A phenylalanine in a loop near the target's C-terminus was the most distinctive residue of this site, and the starting binder surrounded its ring with side chains. The target was a YbgC/FadM family acyl-CoA thioesterase from Pseudomonadota, and the binder was a nanobody. Every structure and every effect on binding that we will look at was computed, not measured.

Target sequence: MNTEIKVYYEDTDASERVYYANYLKFLERGRTDYLYNLGFTHKNILAKYKFYFVVKNCKIDYIKPAYFEDTLKITTKIINISKVKILFHQQIKKKEELLVDSEILITPVFFNGKIAKIPNEMLEKFST

Starting nanobody: EVQLVESGGGLVQPGGSLRLSCAASGRTFSKLLMGWFRQAPGKGRELVASIYNDGDVIYYPDSVEGRFTISRDNAKRMVYLQMNSLRAEDTAVYYCAAAGVGLGSSGKIYWGQGTQVTVSS

A model of the two together, with the target as the first chain:
Amino acid sequence: MNTEIKVYYEDTDASERVYYANYLKFLERGRTDYLYNLGFTHKNILAKYKFYFVVKNCKIDYIKPAYFEDTLKITTKIINISKVKILFHQQIKKKEELLVDSEILITPVFFNGKIAKIPNEMLEKFST
Amino acid sequence: EVQLVESGGGLVQPGGSLRLSCAASGRTFSKLLMGWFRQAPGKGRELVASIYNDGDVIYYPDSVEGRFTISRDNAKRMVYLQMNSLRAEDTAVYYCAAAGVGLGSSGKIYWGQGTQVTVSS
């Protein structure tokens, strides 16, 4: 799954580089686009299954900076999935140049904080 | 950071009504999953109502469905719980809660300090 992001002024610091924490926002858009492409929204998951996803762990390598007005490609893949977790591998590139490499672990939870289980029908969609 | 402040608790007779209010401050309110939990003495907290966005998704457990109504006013940053046909088993401390929903959510649940509701004749 690929997501295209244009770097706007609001994404940068005074050096015109993307502020390091803002890469997390770009990565989140990539994961959300991944869900949308499978026909899921945060709203319909919450309505039907009563859970939502939370980020449990982020591992991020900042390899090279992005700048104001750069066009970035966010790649999003699942590298491990079970009923209680999804591990994403996400990269940010400018043209063919790797800028950010990451692994993001999410887990389903109910509003009371208990771990939920991803239904088989969802797991099947994520596996195609 | 989100801060939540409850009000409207008190003593009420069985069959009576109360309206709880929750004022929220801090980050964008309209995108939060908001809810009311209650905790009776010696028991854990239980969810009694939740509301997402502009009311797109609302949930009640069987124990309060038909008696409790959650609503929100995003312009005023308020969440309300209208409690009707109150029973002695509704006696508890009621807490307002909020969570961010999305694939960037940290899983943090924001809690108010609670407001006491006592149903007694």

Residues are numbered sequentially along each chain, with no antibody scheme. That phenylalanine was target F111, contacted by binder L33, F37, L47, S50, A97, A99 and I109. CDR2 lay against target K43, L46, A47 and K50, while CDR3 reached target R31, L35, H42 and the strand from Y52 to V55. Both chains had a Y52, so keep an ear out for which is meant.

## Step 1: V101→W

We began in CDR3 with V101→W, and computed binding went down. The valine had rested against target Y52, and tryptophan added target H42, K43 and L46. Elsewhere, though, binder V57 lost target K43 and A47, and binder I109 lost F111. The big ring probably won its contacts by unsettling its neighbours, so the starting design remained the running best.

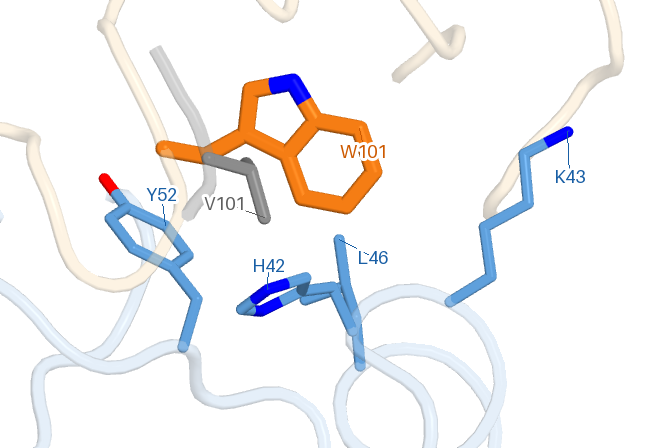
V101→W beside target H42, K43, L46 and Y52, with the old side chain gray, the new one orange and the target's residues blue. The close-ups each come from a single predicted structure, whose polar contacts are dashed; only those that persist from model to model count as bonds in the text.

## Step 2: G35→L

G35→L, in CDR1, was predicted to destabilize the complex. Glycine had only grazed target F111, whereas leucine pressed against it. Despite some gains elsewhere, binder F37 lost target F111 and N112, and binder L33 lost target Y52. The apparent gap at glycine may have been room the target's ring needed.

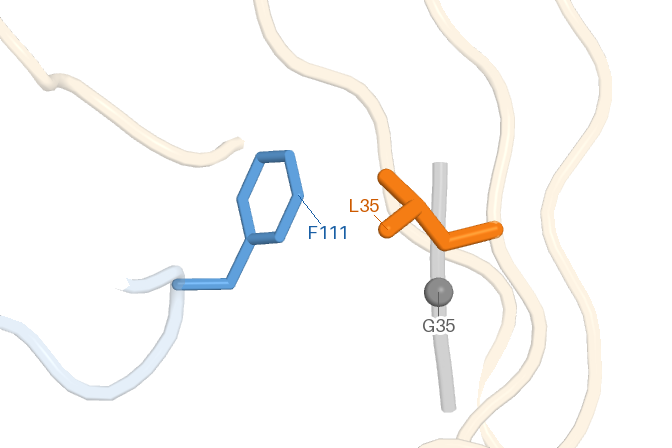
G35→L next to target F111.

## Step 3: A99→V

With A99→V in CDR3, the nanobody was predicted to bind more tightly. Alanine had touched only target F111; valine kept that contact and reached target Y52, while binder V101 picked up target H42. A little more hydrocarbon apparently fitted between the aromatic rings without displacing anything. This became the running best.

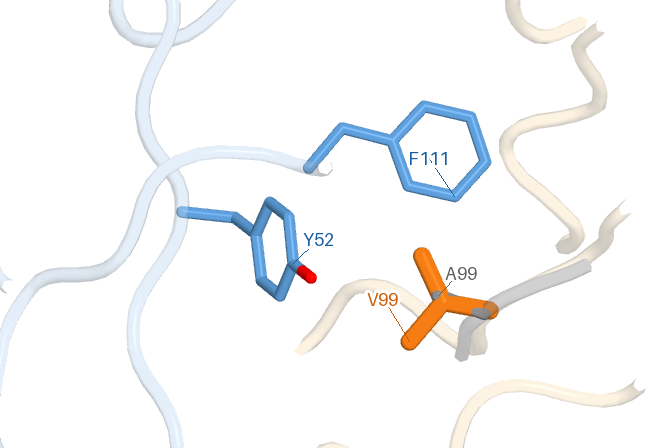
A99→V with target Y52 and F111.

## Step 4: G35→Y

Computed binding fell sharply with G35→Y. Where glycine had sat at the edge of target F111, tyrosine left the complex without a reliable pose. We cannot read contacts from that, but crowding would fit what we saw with leucine.

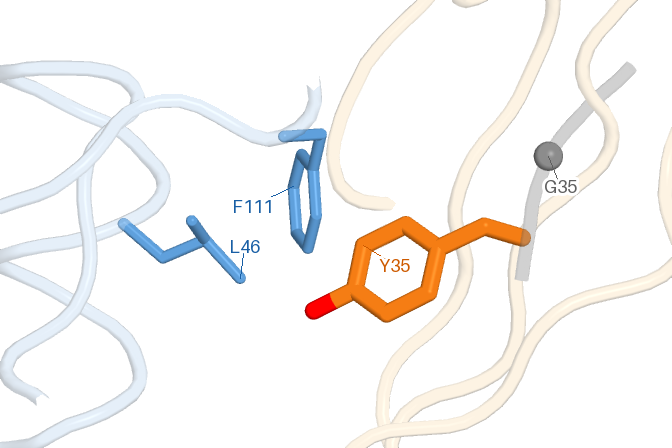
G35→Y near target L46 and F111.

## Step 5: G35→N

The smaller, polar substitution G35→N was predicted to bind more weakly. Asparagine held no lasting contact with the target, and binder A97 and V99 both lost target F111. Aliphatic, aromatic and polar replacements had now all fared worse than glycine, suggesting that this position was best left without a side chain.

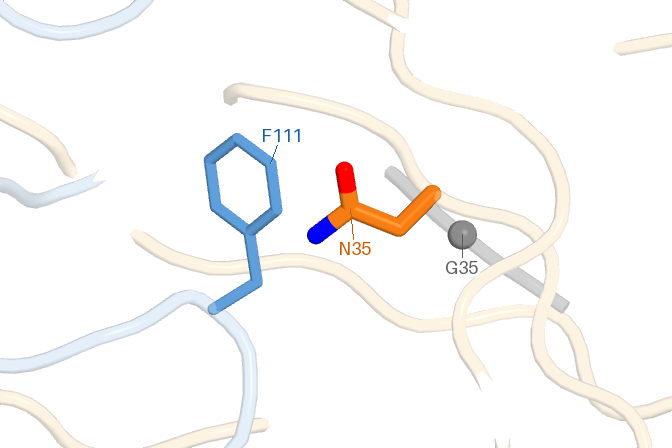
G35→N beside target F111.

## Step 6: V101→S

V101→S was predicted to destabilize the complex greatly. Valine had been lying against target H42 and Y52, and serine retained only the tyrosine. A small hydroxyl group likely made a poor substitute for the nonpolar surface of valine.

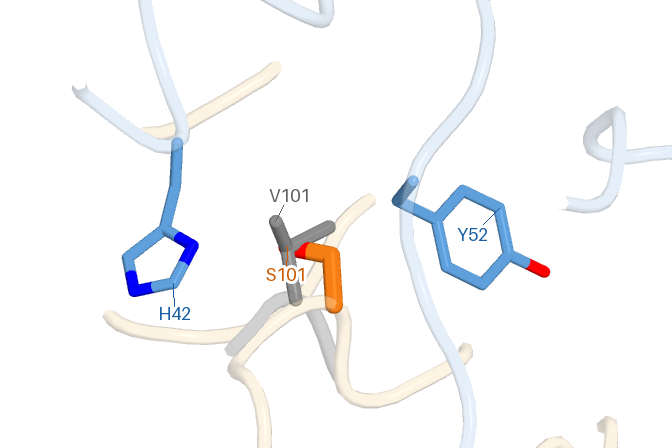
V101→S with target H42 and Y52.

## Step 7: Y52→T

In CDR2, binder Y52→T sent computed binding far down. The tyrosine had lain across target K43 and L46, but threonine scarcely reached L46. Binder V57 also lost L46, and binder V101 lost target H42. A new salt bridge from binder D54 to target K43 did not compensate, perhaps because the ring had supported this whole patch.

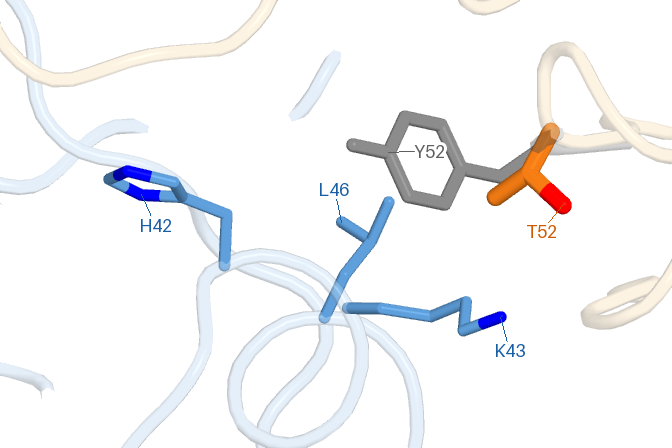
Binder Y52→T near target H42, K43 and L46.

## Step 8: V101→K

The V101→K variant was predicted to bind much more weakly. Valine's contacts with target H42 and Y52 gave way to a complex that could not be placed with confidence. Taken with tryptophan and serine, lysine suggested that this spot suited a compact, nonpolar side chain.

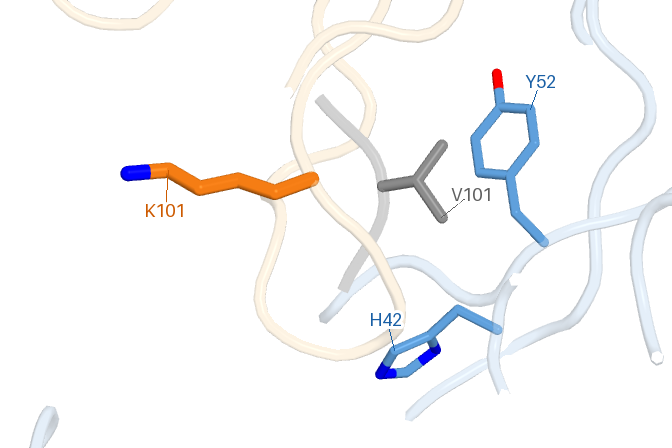
V101→K, with the variant laid onto the earlier design's pose, beside target H42 and Y52.

## Step 9: L33→S

For L33→S in CDR1, the prediction was a strongly destabilized complex. Leucine had spanned target L46, Y52 and F111, and with serine no dependable pose emerged. The leucine plausibly tied those hydrophobic residues into one patch, which a short polar side chain could not do.

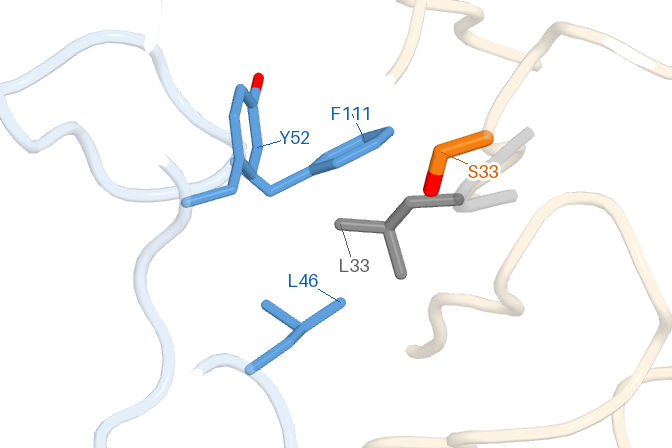
L33→S with target L46, Y52 and F111.

## Step 10: L103→Y

Computed binding dropped steeply with L103→Y in CDR3. Leucine had nestled among target R31, L35, H42 and F53, with a backbone hydrogen bond to R31. Tyrosine lost all of this and merely brushed target E28, while binder V101 lost H42. The longer, flat side chain seemed unable to fit the same recess.

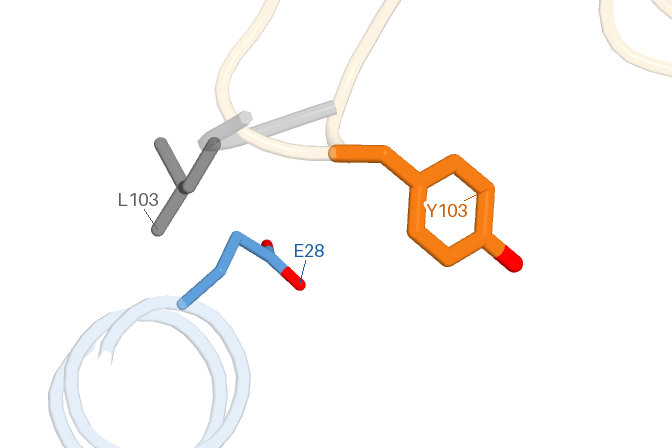
L103→Y, with the old binder laid onto the new pose, near target E28.

## Step 11: G100→D

G100→D, also in CDR3, was predicted to stabilize the complex. Like glycine, aspartate hardly touched target Y52. Binder L103 gained target T32, while both it and binder V101 lost target H42. The loop may have settled differently, but the contacts did not clearly explain the gain. The mutation joined A99→V in the running best.

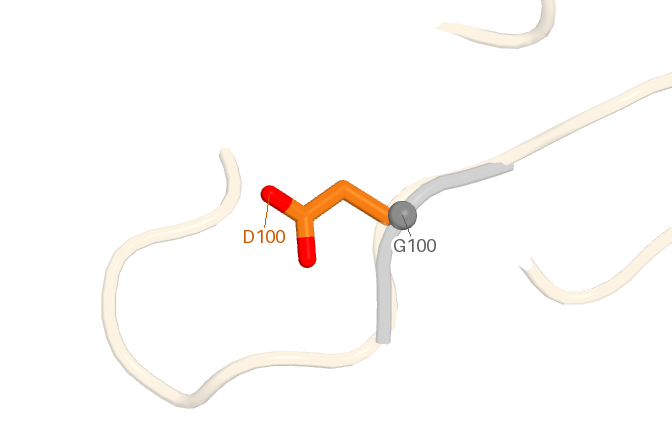
G100→D, with no target residue close enough to be drawn.

## Step 12: Y52→K

Binder Y52→K was predicted to weaken binding severely. Tyrosine had covered target K43 and L46, whereas lysine yielded no trustworthy pose. A positive charge beside K43 may have hurt, but neutral threonine had also done badly, so losing the ring was the likelier common cause.

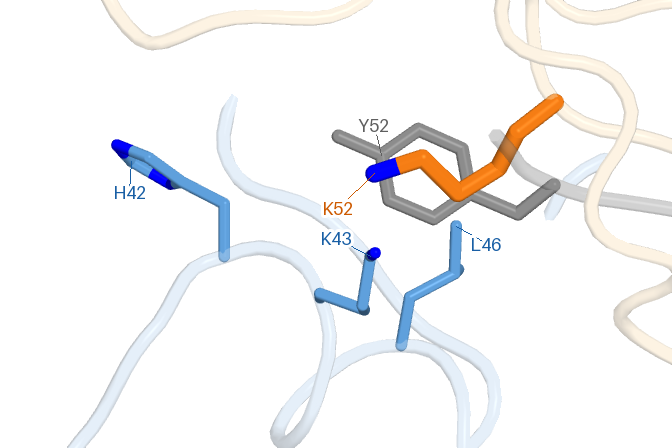
Binder Y52→K near target H42, K43 and L46.

## Step 13: S106→N

S106→N left computed binding about where it was. Either side chain at this CDR3 position only skimmed target V54 and V55, so the exchange probably had little to disturb. We kept serine.

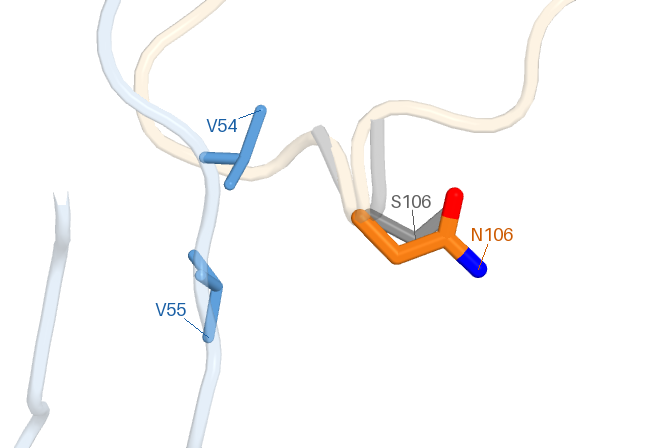
S106→N beside target V54 and V55.

## Step 14: G104→S

With G104→S in CDR3, computed binding went down. Glycine had lightly touched target E28, R31 and V55, and serine made firmer contact with E28. That does not explain the decline, though glycine may have allowed a backbone turn that serine found harder to adopt.

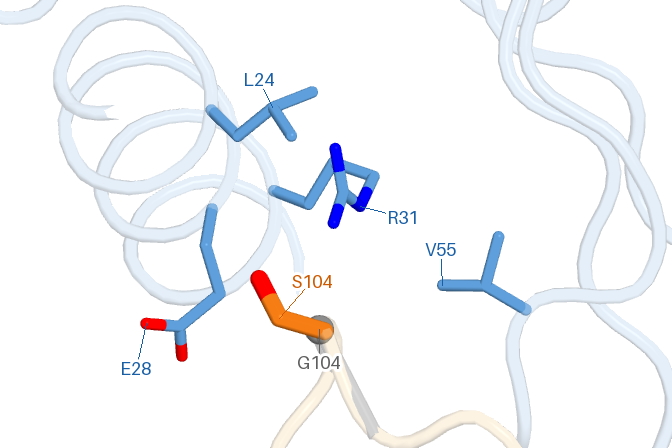
G104→S among target L24, E28, R31 and V55.

## Step 15: K31→R

The CDR1 mutation K31→R made no appreciable difference to predicted binding. Neither residue stayed in contact with the target, and the positive charge was preserved. The running best kept its lysine.

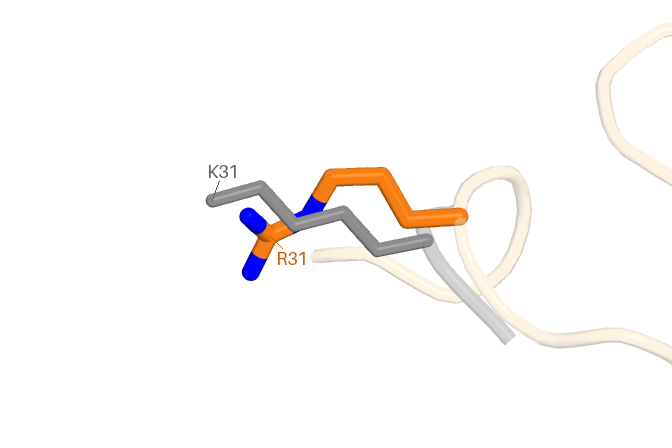
K31→R, with no target residue near enough to be drawn.

## Step 16: N53→G

N53→G in CDR2 was predicted to bind more tightly. Asparagine had leaned on target K43, while glycine made no persistent contact, so the contacts alone offer no explanation. Perhaps glycine eased strain in the loop. It entered the running best alongside A99→V and G100→D.

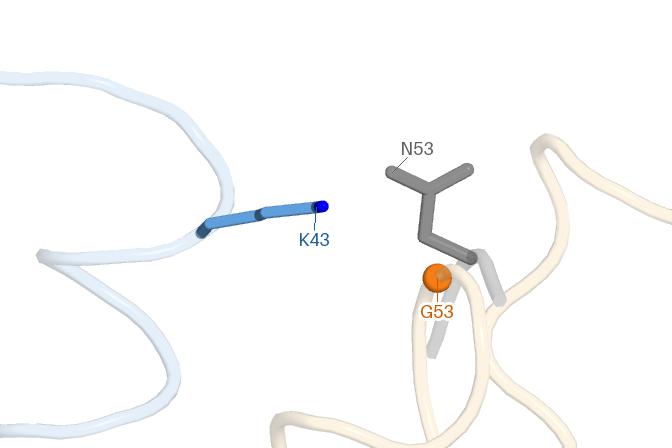
N53→G next to target K43.

## Step 17: S105→I

A large fall in computed binding followed S105→I in CDR3. Serine had formed a backbone-to-backbone hydrogen bond with target V55, which isoleucine barely reached. That bond passed to binder G104, while binder L103 lost both its hydrogen bond and its packing with target R31, and binder V101 lost target L46. The bulkier side chain apparently shifted the loop along the strand.

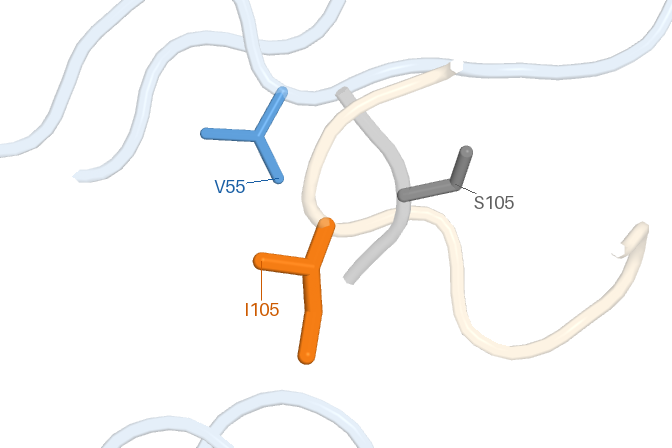
S105→I beside target V55.

## Step 18: Y59→Q

Predicted binding was essentially unchanged by Y59→Q, at the edge of CDR2. Glutamine lay against target K50 just as tyrosine had, suggesting that this contact did not need an aromatic ring. Tyrosine stayed in the running best.

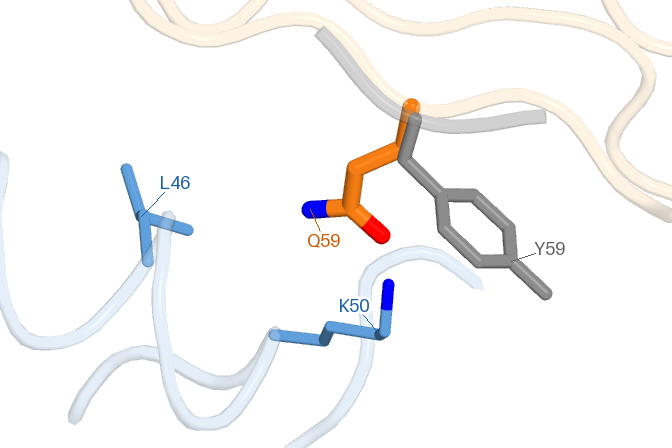
Y59→Q with target L46 and K50.

## What this target wants from a binder

The best design overall carried N53→G + A99→V + G100→D. It was predicted to bind far more tightly than the starting nanobody, with a confidently modelled interface.

Final nanobody: EVQLVESGGGLVQPGGSLRLSCAASGRTFSKLLMGWFRQAPGKGRELVASIYGDGDVIYYPDSVEGRFTISRDNAKRMVYLQMNSLRAEDTAVYYCAAVDVGLGSSGKIYWGQGTQVTVSS

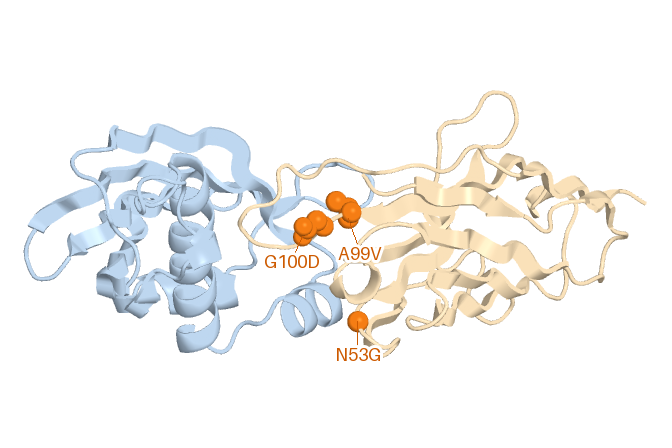
The whole final complex, with the target pale blue, the binder pale orange and the side chains that differ from the start as orange spheres.

So what did the predictions favor? First came a fitted, largely hydrophobic cradle for target F111 and Y52. Leucine at binder 33 and valine at 99 reached both rings, and glycine at 35 appeared to leave necessary room. Binder F37, L47, S50, A97 and I109 completed the cradle around F111, though they were never varied.

Second, the helix bearing target K43 and L46 favored the aromatic ring of binder Y52, flanked by binder V57 and the salt bridge from binder D56 to K43. Compact, nonpolar valine did best at binder 101, between target L46 and Y52.

Third, the predictions favored keeping the CDR3 tip intact: leucine at 103 against target R31, T32, L35 and F53, glycine at 104, and a small serine at 105 pairing its backbone with target V55. Glycine at binder 53 and aspartate at 100 helped with little direct contact, possibly through loop shape, while binder 31, 59 and 106 tolerated the one substitution each received.

The predictions argued against a side chain at binder 35, polar replacements at 33, 52 or 101, and extra bulk at 101 or 103 through 105. A new contact was no guarantee of better computed binding, especially when it cost the neighbouring residues theirs.